# A minibinder against a putative deoxyribonuclease

The starting design is a 66-residue minibinder that rests its first two helices and nearby loops on its target, a putative deoxyribonuclease from Pseudomonadota.

Target sequence: MDFHCHLDLYPNAKKVYIEALQRTEFVWLVTTSPRAYAATSKVLATTQKCLISPGLHPEIADKKYIELEMLLSQMENCTAIGEVGLDGSARYRPYFELQKNIFKAIVEKCAGFGGRVLSIHSRGAAKEVLDILEANPGFGTAVLHWFTDSPSVLRRAIDAGCWFSVGPTMMKSANGRKLAALMPREQVVPESDGPFAKIDGVHVMPWEANTVAIKLAEIWNISQDEASFLLKSNGLRLMGLLRI

Starting binder: MRPEDSFFAGLTDDEIMDIVEPFGGLRHPEHFREYIAALFQYARQVGDYEIIERVERYARENGKRI

Computed backbone of the complex, before any changes:
């Protein structure tokens, strides 16, 4: 299972799609922009095994803010929204107010629809992500992709009922392992973040997302079989919220 | 060329670049060039020389280095 994958960005994307349908139980294909969602949807299908979601990535907000109304229209008939959120890092901080306006509009629309499941980018901005989510009760379910904020903000996200998607590349850092140790185990799902995430210079593939169970078993002091079972059980529950 | 090699065949030049440019090209110009190099390598392996010509033309028309 893979709950955060930029599958349309692999150079051999059609081959990866076909192989993923054979080699894993589920892939959440997150998109970077409303136009990318429309284009990818013309050549790939949303199925029970591969869910394609409309998104507007915060790192491109300065170029893609004009597509916001297209996104809000695409969201009407989708259970999943992603990738969306905020990036508070120095490179993207100049557009942070624009990002917040976009994300606020998305979350408000989710609440107006009676709830959606969101794959959320929160680098350097998880506090502000939570502020916006908390201001809009009924927005649905938040999945915090590759969470990197402080343990105190993590506690706040846990108390808000957030889920966490974690990948093998995240587990290579001491901070990633420390944060994973603090996460609610029953609300953790695997991700690849492929093709961007790499192990030893090789793109993480959708069917390799579940290898994160090896490190999670160590972190949680449980067997690899128990960690794999827990991630599968969590994934099936999240797929239920996605209505798959 | 096989059906599984034809991801871009049904797309316009603008649609291809709507997928690949905003995240790789606008965000990280060096990652865009790496992505295009990998795309061209795969395109040559499967004989999709049309996509190479389309992307090179787009880059020239928009002042992109690839």
């Amino acid at each position: 299972m893979d709950f955060h994958c930029h599958l349309d960005l692999y150079p051999n994307a059609k081959k990866v799609y076909i192989e993923a349908l054979q080699r894993t139980e589920f892939v959440w294909l997150v998109t970077t922009s409303p136009r990318a969602y429309a284009a990818t949807s013309k050549v790939l299908a949303t199925t029970q095994k591969c869910l394609i979601s409309p998104g507007l990535h915060p790192e491109i907000a300065d170029k893609k803010y004009i597509e916001l109304e297209m996104l809000l229209s695409q969201m009407e008939n989708c259970t999943a929204i992603g990738e969306v959120g905020l990036d508070g890092s120095a490179r993207y901080r100049p557009y942070f107010e624009l990002q917040k306006n976009i994300f606020k509009a998305i979350v408000e629309k989710c609440a107006g629809f009676g709830g959606r499941v969101l794959s959320i980018h929160s680098r350097g901005a998880a506090k502000e992500v939570l502020d916006i989510l908390e201001a809009n009760p009924g927005f649905g379910t938040a999945v915090l992709h590759w969470f990197t904020d402080s343990p105190s903000v993590l506690r706040r996200a846990i108390d808000a009922g957030c889920w966490f998607s974690v990948g093998p590349t995240m587990m290579k850092s001491a901070n990633g392992r420390k944060l994973a140790a603090l996460m609610p185990r029953e609300q953790v799902v695997p991700e690849s973040d492929g093709p961007f995430a790499k192990i030893d210079g090789v793109h993480v593939m959708p069917w390799e997302a579940n290898t994160v169970a090896i490190k999670l078993a160590e972190i949680w002091n449980i067997s690899q079989d128990e960690a794999s079972f827990l991630l599968k059980s969590n994934g099936l529950r999240l797929m239920g919220l996605l209505r798959i | 060329m096989r059906p599984e090699d034809s991801f871009f065949a049904g797309l316009t030049d603008d649609e291809i670049m709507d997928i690949v440019e905003p995240f790789g090209g606008l965000r990280h110009p060096e990652h865009f060039r790496e992505y295009i190099a990998a795309l061209f390598q795969y395109a040559r392996q499967v004989g999709d020389y049309e996509i190479i010509e389309r992307v090179e033309r787009y880059a020239r028309e928009n002042g992109k280095r690839i």

The binder's first helix lies against target Ala36, Ala39 and Ile60, the following loop reaches target Arg91 and Tyr92, and the second helix covers target Leu9 and Pro11. All structures and binding effects here are computed, not measured. Each step mutates the working design, the best binder so far.

Step 1. Binder Glu15 forms a salt bridge with target Lys42, and binder Ile19 touches target Asp8, Ala36 and Ala39. What do E15Q and I19F do together? Prediction: They are expected to impair binding severely. No reliable pose emerges. Losing the charge pair, crowding the alanines with a ring, or both could be responsible.

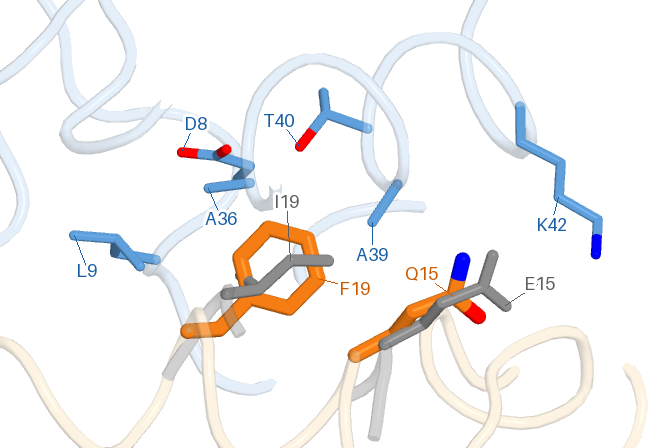
E15Q and I19F near target Asp8, Ala36, Ala39 and Lys42, with old side chains gray, new ones orange and target residues blue. Only one of the repeated predictions is pictured each time, with dashes for its possible hydrogen bonds; the discussion ignores those that don't recur across predictions.

Step 2. Binder Glu4 lies against target Lys15, their backbones hydrogen-bonded, while binder Glu56 has no lasting target contact. What follows from E4V with E56R? Prediction: The pair is predicted to impair binding. Neither new residue holds on to the target, so the lost Lys15 contact may matter, though the mutations are not separated.

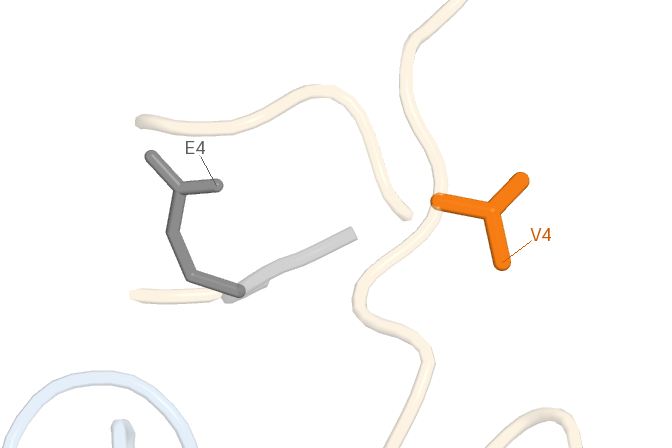
E4V, with the old binder laid onto the new pose and no target residue near enough to draw.

Step 3. What if E4F alone puts an aromatic ring in place of the glutamate beside target Lys15? Prediction: Modelled binding is impaired. The binder's placement becomes uncertain, so contacts offer no explanation. Perhaps this loop position suits a polar residue better than a hydrophobic one.

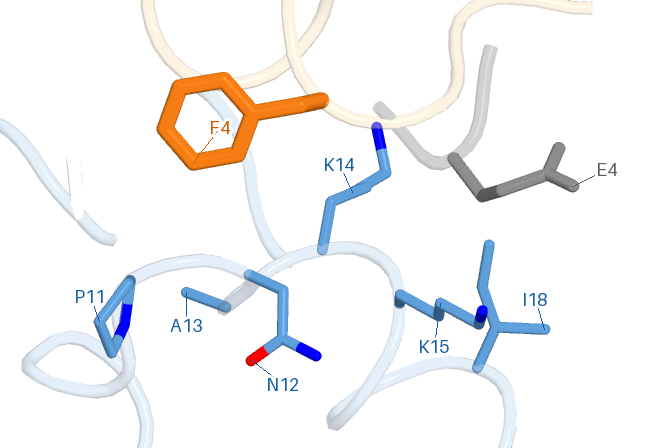
E4F laid onto the earlier pose, near target Asn12, Lys14 and Lys15.

Step 4. Binder Asp18 touches target Arg35 and pairs with target Lys64. How does the charge reversal D18R fare? Prediction: It is predicted to impair binding greatly. There is no dependable pose to inspect, but repulsion from two positive neighbours is a likely cause.

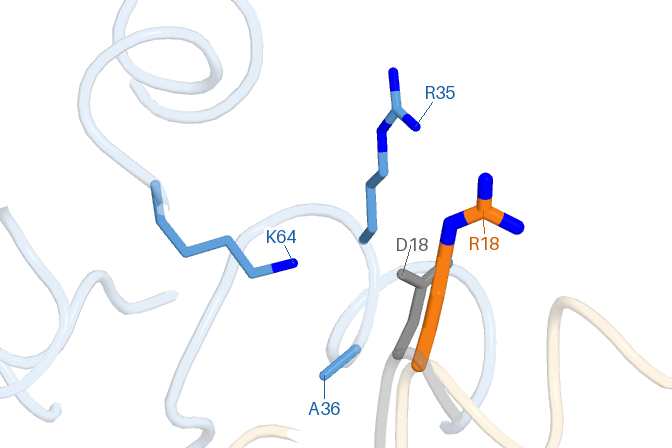
D18R with target Arg35, Ala36 and Lys64.

Step 5. Binder Tyr35 rests on target Leu9 and Pro11. What does the larger ring of Y35W do? Prediction: It is predicted to improve binding greatly, and it enters the working design. Trp35 stays on Leu9 and hydrogen-bonds to the backbone of target Asp8, presumably through its indole NH. The pose shifts: binder Glu21 pairs with target Lys64, and binder Gly25 and Arg27 gain backbone hydrogen bonds to target Tyr92 and Glu59. The benefit may owe as much to this resettling as to the ring.

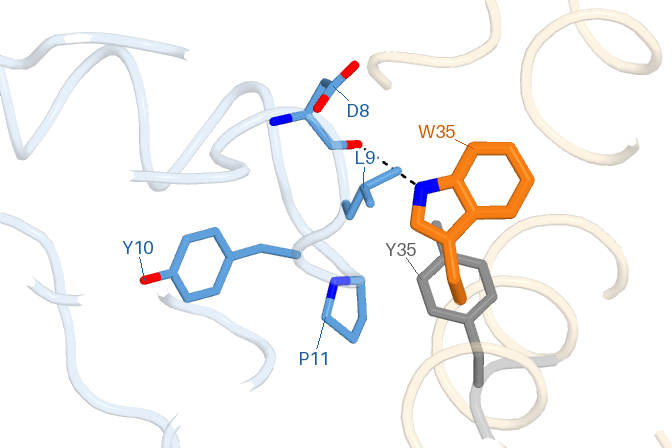
Y35W with target Asp8, Leu9, Tyr10 and Pro11.

Step 6. Binder Leu26 now touches target His57 and Ile60, and binder His31 leans on target Pro195 and Phe196. What about L26R with H31S? Prediction: Together they sharply impair computed binding. Arg26 hydrogen-bonds to target His57 and Tyr92, but Ser31 has no steady partner and binder Glu21 loses its salt bridge. The losses apparently outweigh the gains.

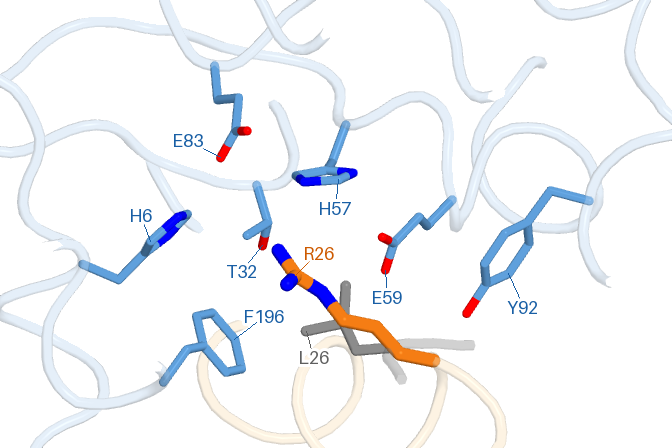
L26R among target His57, Glu59, Tyr92 and Phe196.

Step 7. How does H31S behave alone, replacing the ring against target Pro195 and Phe196? Prediction: It too is expected to impair binding sharply. Serine keeps neither contact, and binder Glu34 loses its hydrogen bond to target His203. Serine is probably too short here, which could by itself account for step 6.

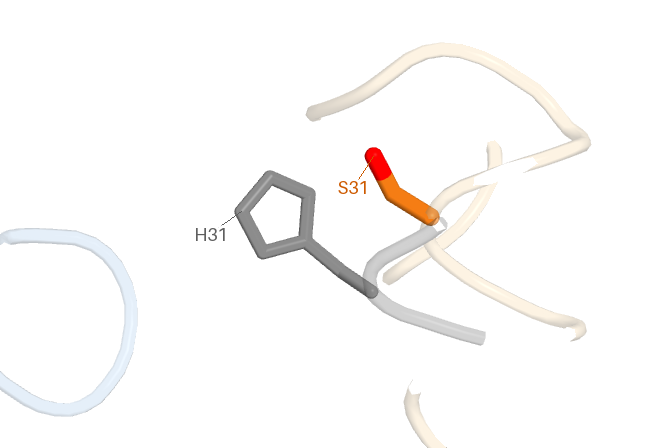
H31S, with the old binder laid onto the new pose and no target residue within drawing range.

Step 8. Binder Ala38 sits on target Pro11. What happens when A38V joins H31D, which replaces the histidine on target Pro195 and Phe196? Prediction: Binding is strongly impaired in the model. Asp31 forms a salt bridge with target Lys198 but gives up the histidine's packing, while Val38 still meets Pro11. Either that lost packing or valine's branched bulk could be the cost.

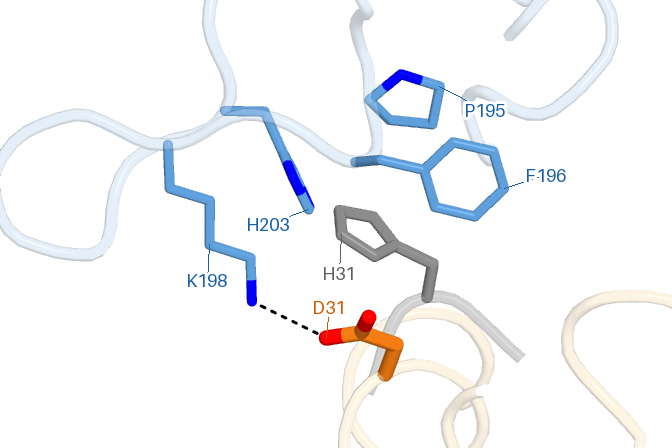
H31D with target Pro195, Phe196, Lys198 and His203.

Step 9. What does L26F change, where leucine touches target His57 and Ile60? Prediction: Binding is predicted to stay about the same, so Leu26 remains. Phe26 also reaches target Thr32 and Glu59, while binder Arg27 loses its backbone bond to Glu59. The site seems to have room for a ring without rewarding it.

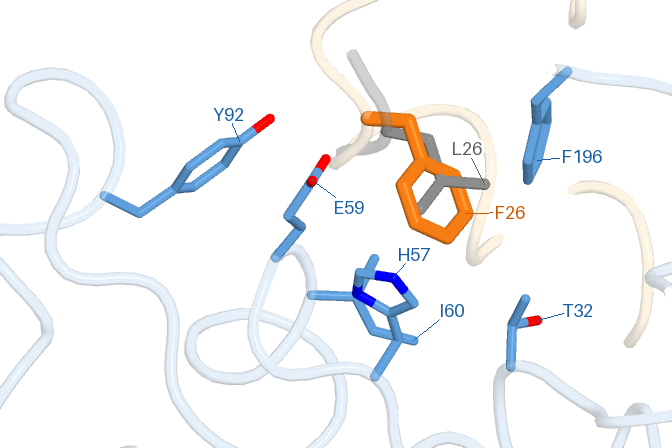
L26F among target Thr32, His57, Glu59 and Ile60.

Step 10. Binder His31 rests on target Pro195 and Phe196, and binder Trp35 engages target Asp8 and Leu9. What comes of H31T with W35Y? Prediction: The combination is predicted to impair binding heavily. Thr31 finds no lasting contact, and Tyr35 keeps Leu9 without the Asp8 bond. Threonine may fall short as serine does, but both mutations could contribute.

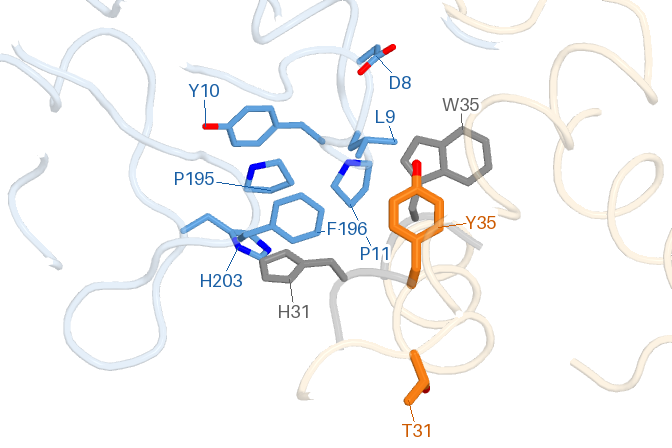
H31T and W35Y with target Asp8, Leu9, Pro195 and Phe196.

Step 11. Binder Gly10 only grazes target Lys42 and Val43, while binder Pro22 meets target Thr32, Ile60 and Lys64. How do G10P and P22A fare? Prediction: They are predicted to improve binding, and both join the working design. Pro10 settles on Val43, Ala22 keeps only Thr32, and binder Leu11 gains target Lys42. Proline may stiffen the loop while alanine steadies the helix, but neither can be credited separately.

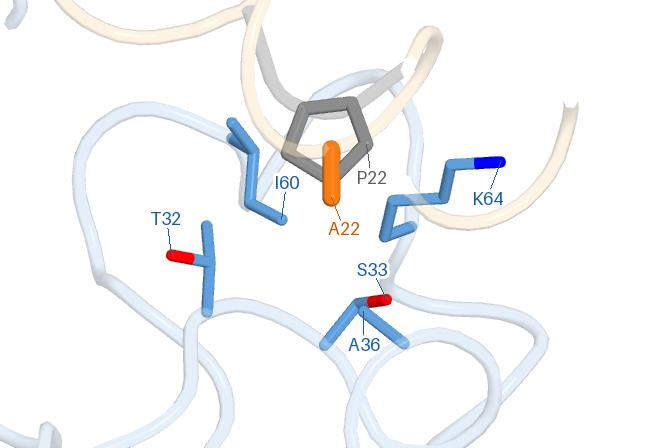
P22A with target Thr32, Ile60 and Lys64.

Step 12. What if A38S adds a hydroxyl to the alanine touching target Pro11? Prediction: This greatly impairs modelled binding. Ser38 still touches Pro11, though binder Arg27 slips off target Tyr92 and Arg123. The local contact does not explain so large an effect; a hydroxyl may be costly to bury against proline or may weaken the helix.

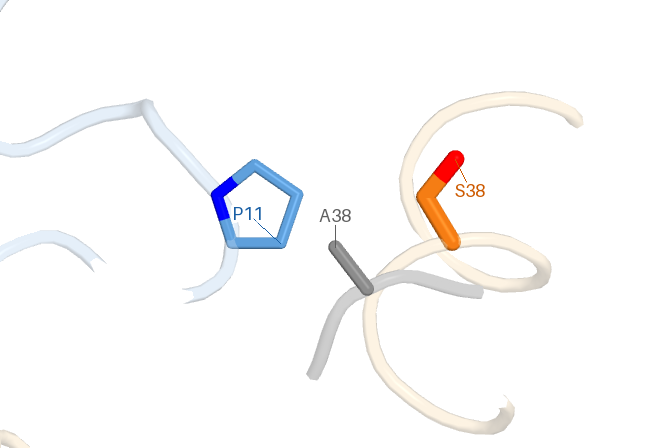
A38S beside target Pro11, with the old binder laid onto the new pose.

Step 13. Binder Trp35 still bonds to target Asp8 and rests on target Leu9. What does W35Y do on its own? Prediction: Computed binding is essentially unchanged, and Trp35 is kept. Tyr35 lacks the hydrogen bond but lies against target Leu9 and Tyr10. With binder Pro10 and Ala22 present, the pose may no longer depend on tryptophan.

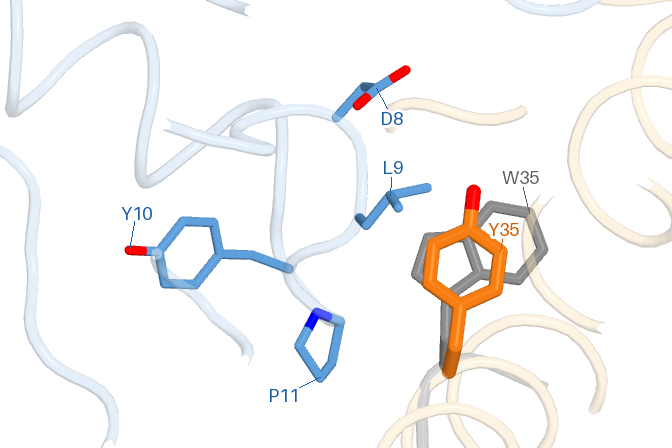
W35Y with target Asp8, Leu9, Tyr10 and Pro11.

Step 14. Binder His31 now hydrogen-bonds to the backbones of target Pro195 and Phe196 and touches target Lys198. What if H31D accompanies W35Y at the Asp8 and Leu9 patch of the target? Prediction: Little change in binding is expected, and the working design stands. Tyr35 sits as in step 13, while Asp31 touches Phe196 and forms a salt bridge with Lys198, plausibly compensating for the lost bonds. This casts suspicion on A38V in step 8, although the background differs.

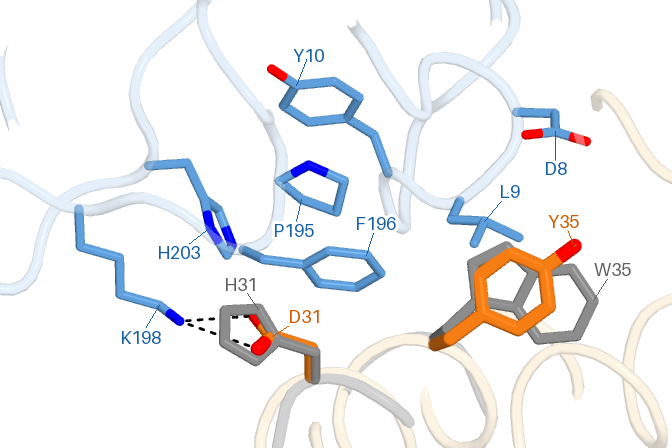
H31D and W35Y with target Leu9, Tyr10, Phe196 and Lys198.

Step 15. Binder Gly25 brushes target Glu59, Ile60 and Tyr92. Binder Arg27 bonds through its backbone to Glu59 and touches Tyr92 and the like-charged target Arg123. What do G25Y and R27E bring? Prediction: Modelled binding stays about level, so neither is adopted. Tyr25 meets target Ile60, Lys63 and Lys64. Glu27 forms salt bridges with target Arg91 and Arg123, but its closeness to the negative Glu59 may offset the gains.

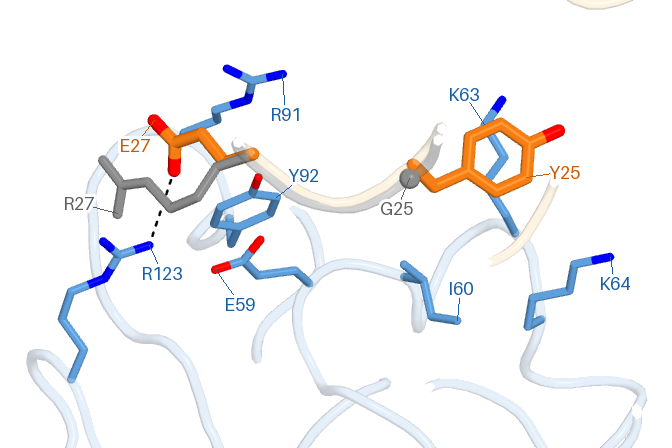
G25Y and R27E among target Glu59, Ile60, Lys64, Arg91 and Arg123.

The best design overall carries G10P, P22A and Y35W. Its interface is modelled with confidence, and it is predicted to bind far better than the start.

Final binder: MRPEDSFFAPLTDDEIMDIVEAFGGLRHPEHFREWIAALFQYARQVGDYEIIERVERYARENGKRI

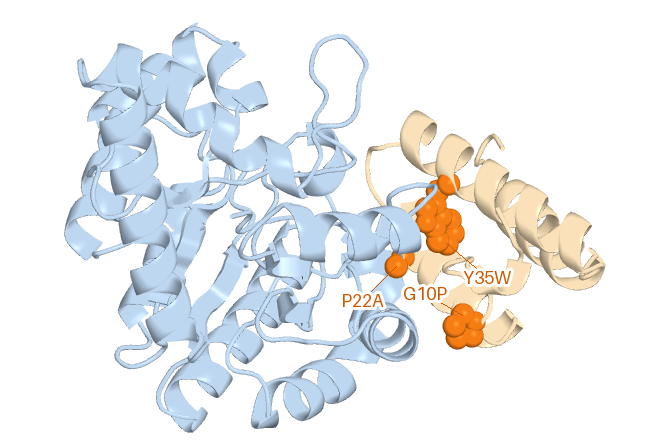
The final complex, with the target pale blue, the binder pale orange and the mutated side chains as orange spheres.

What does this target want from a binder? The predictions favor a second helix with an aromatic residue at binder position 35 against target Leu9, and alanine at 38 against target Pro11. Tryptophan is strongly preferred at 35 in the starting background, but tyrosine matches it once Pro10 and Ala22, themselves favored as a pair, are present. Binder position 31 should reach the target loop around Phe196, with histidine or, in the later background, aspartate.

Binder Phe7, Leu11, Ile19 and Phe23 supply further hydrophobic contact, and position 26 accepts leucine or phenylalanine. Acidic binder residues at 15, 18 and 21 face target Lys42, Arg35 and Lys64.

In the binder, the predictions disfavor arginine at 18, serine at 31 or 38, and phenylalanine at 4. E15Q with I19F also fares badly, and E4V, L26R, H31T and A38V deserve caution, though each appears only alongside another mutation.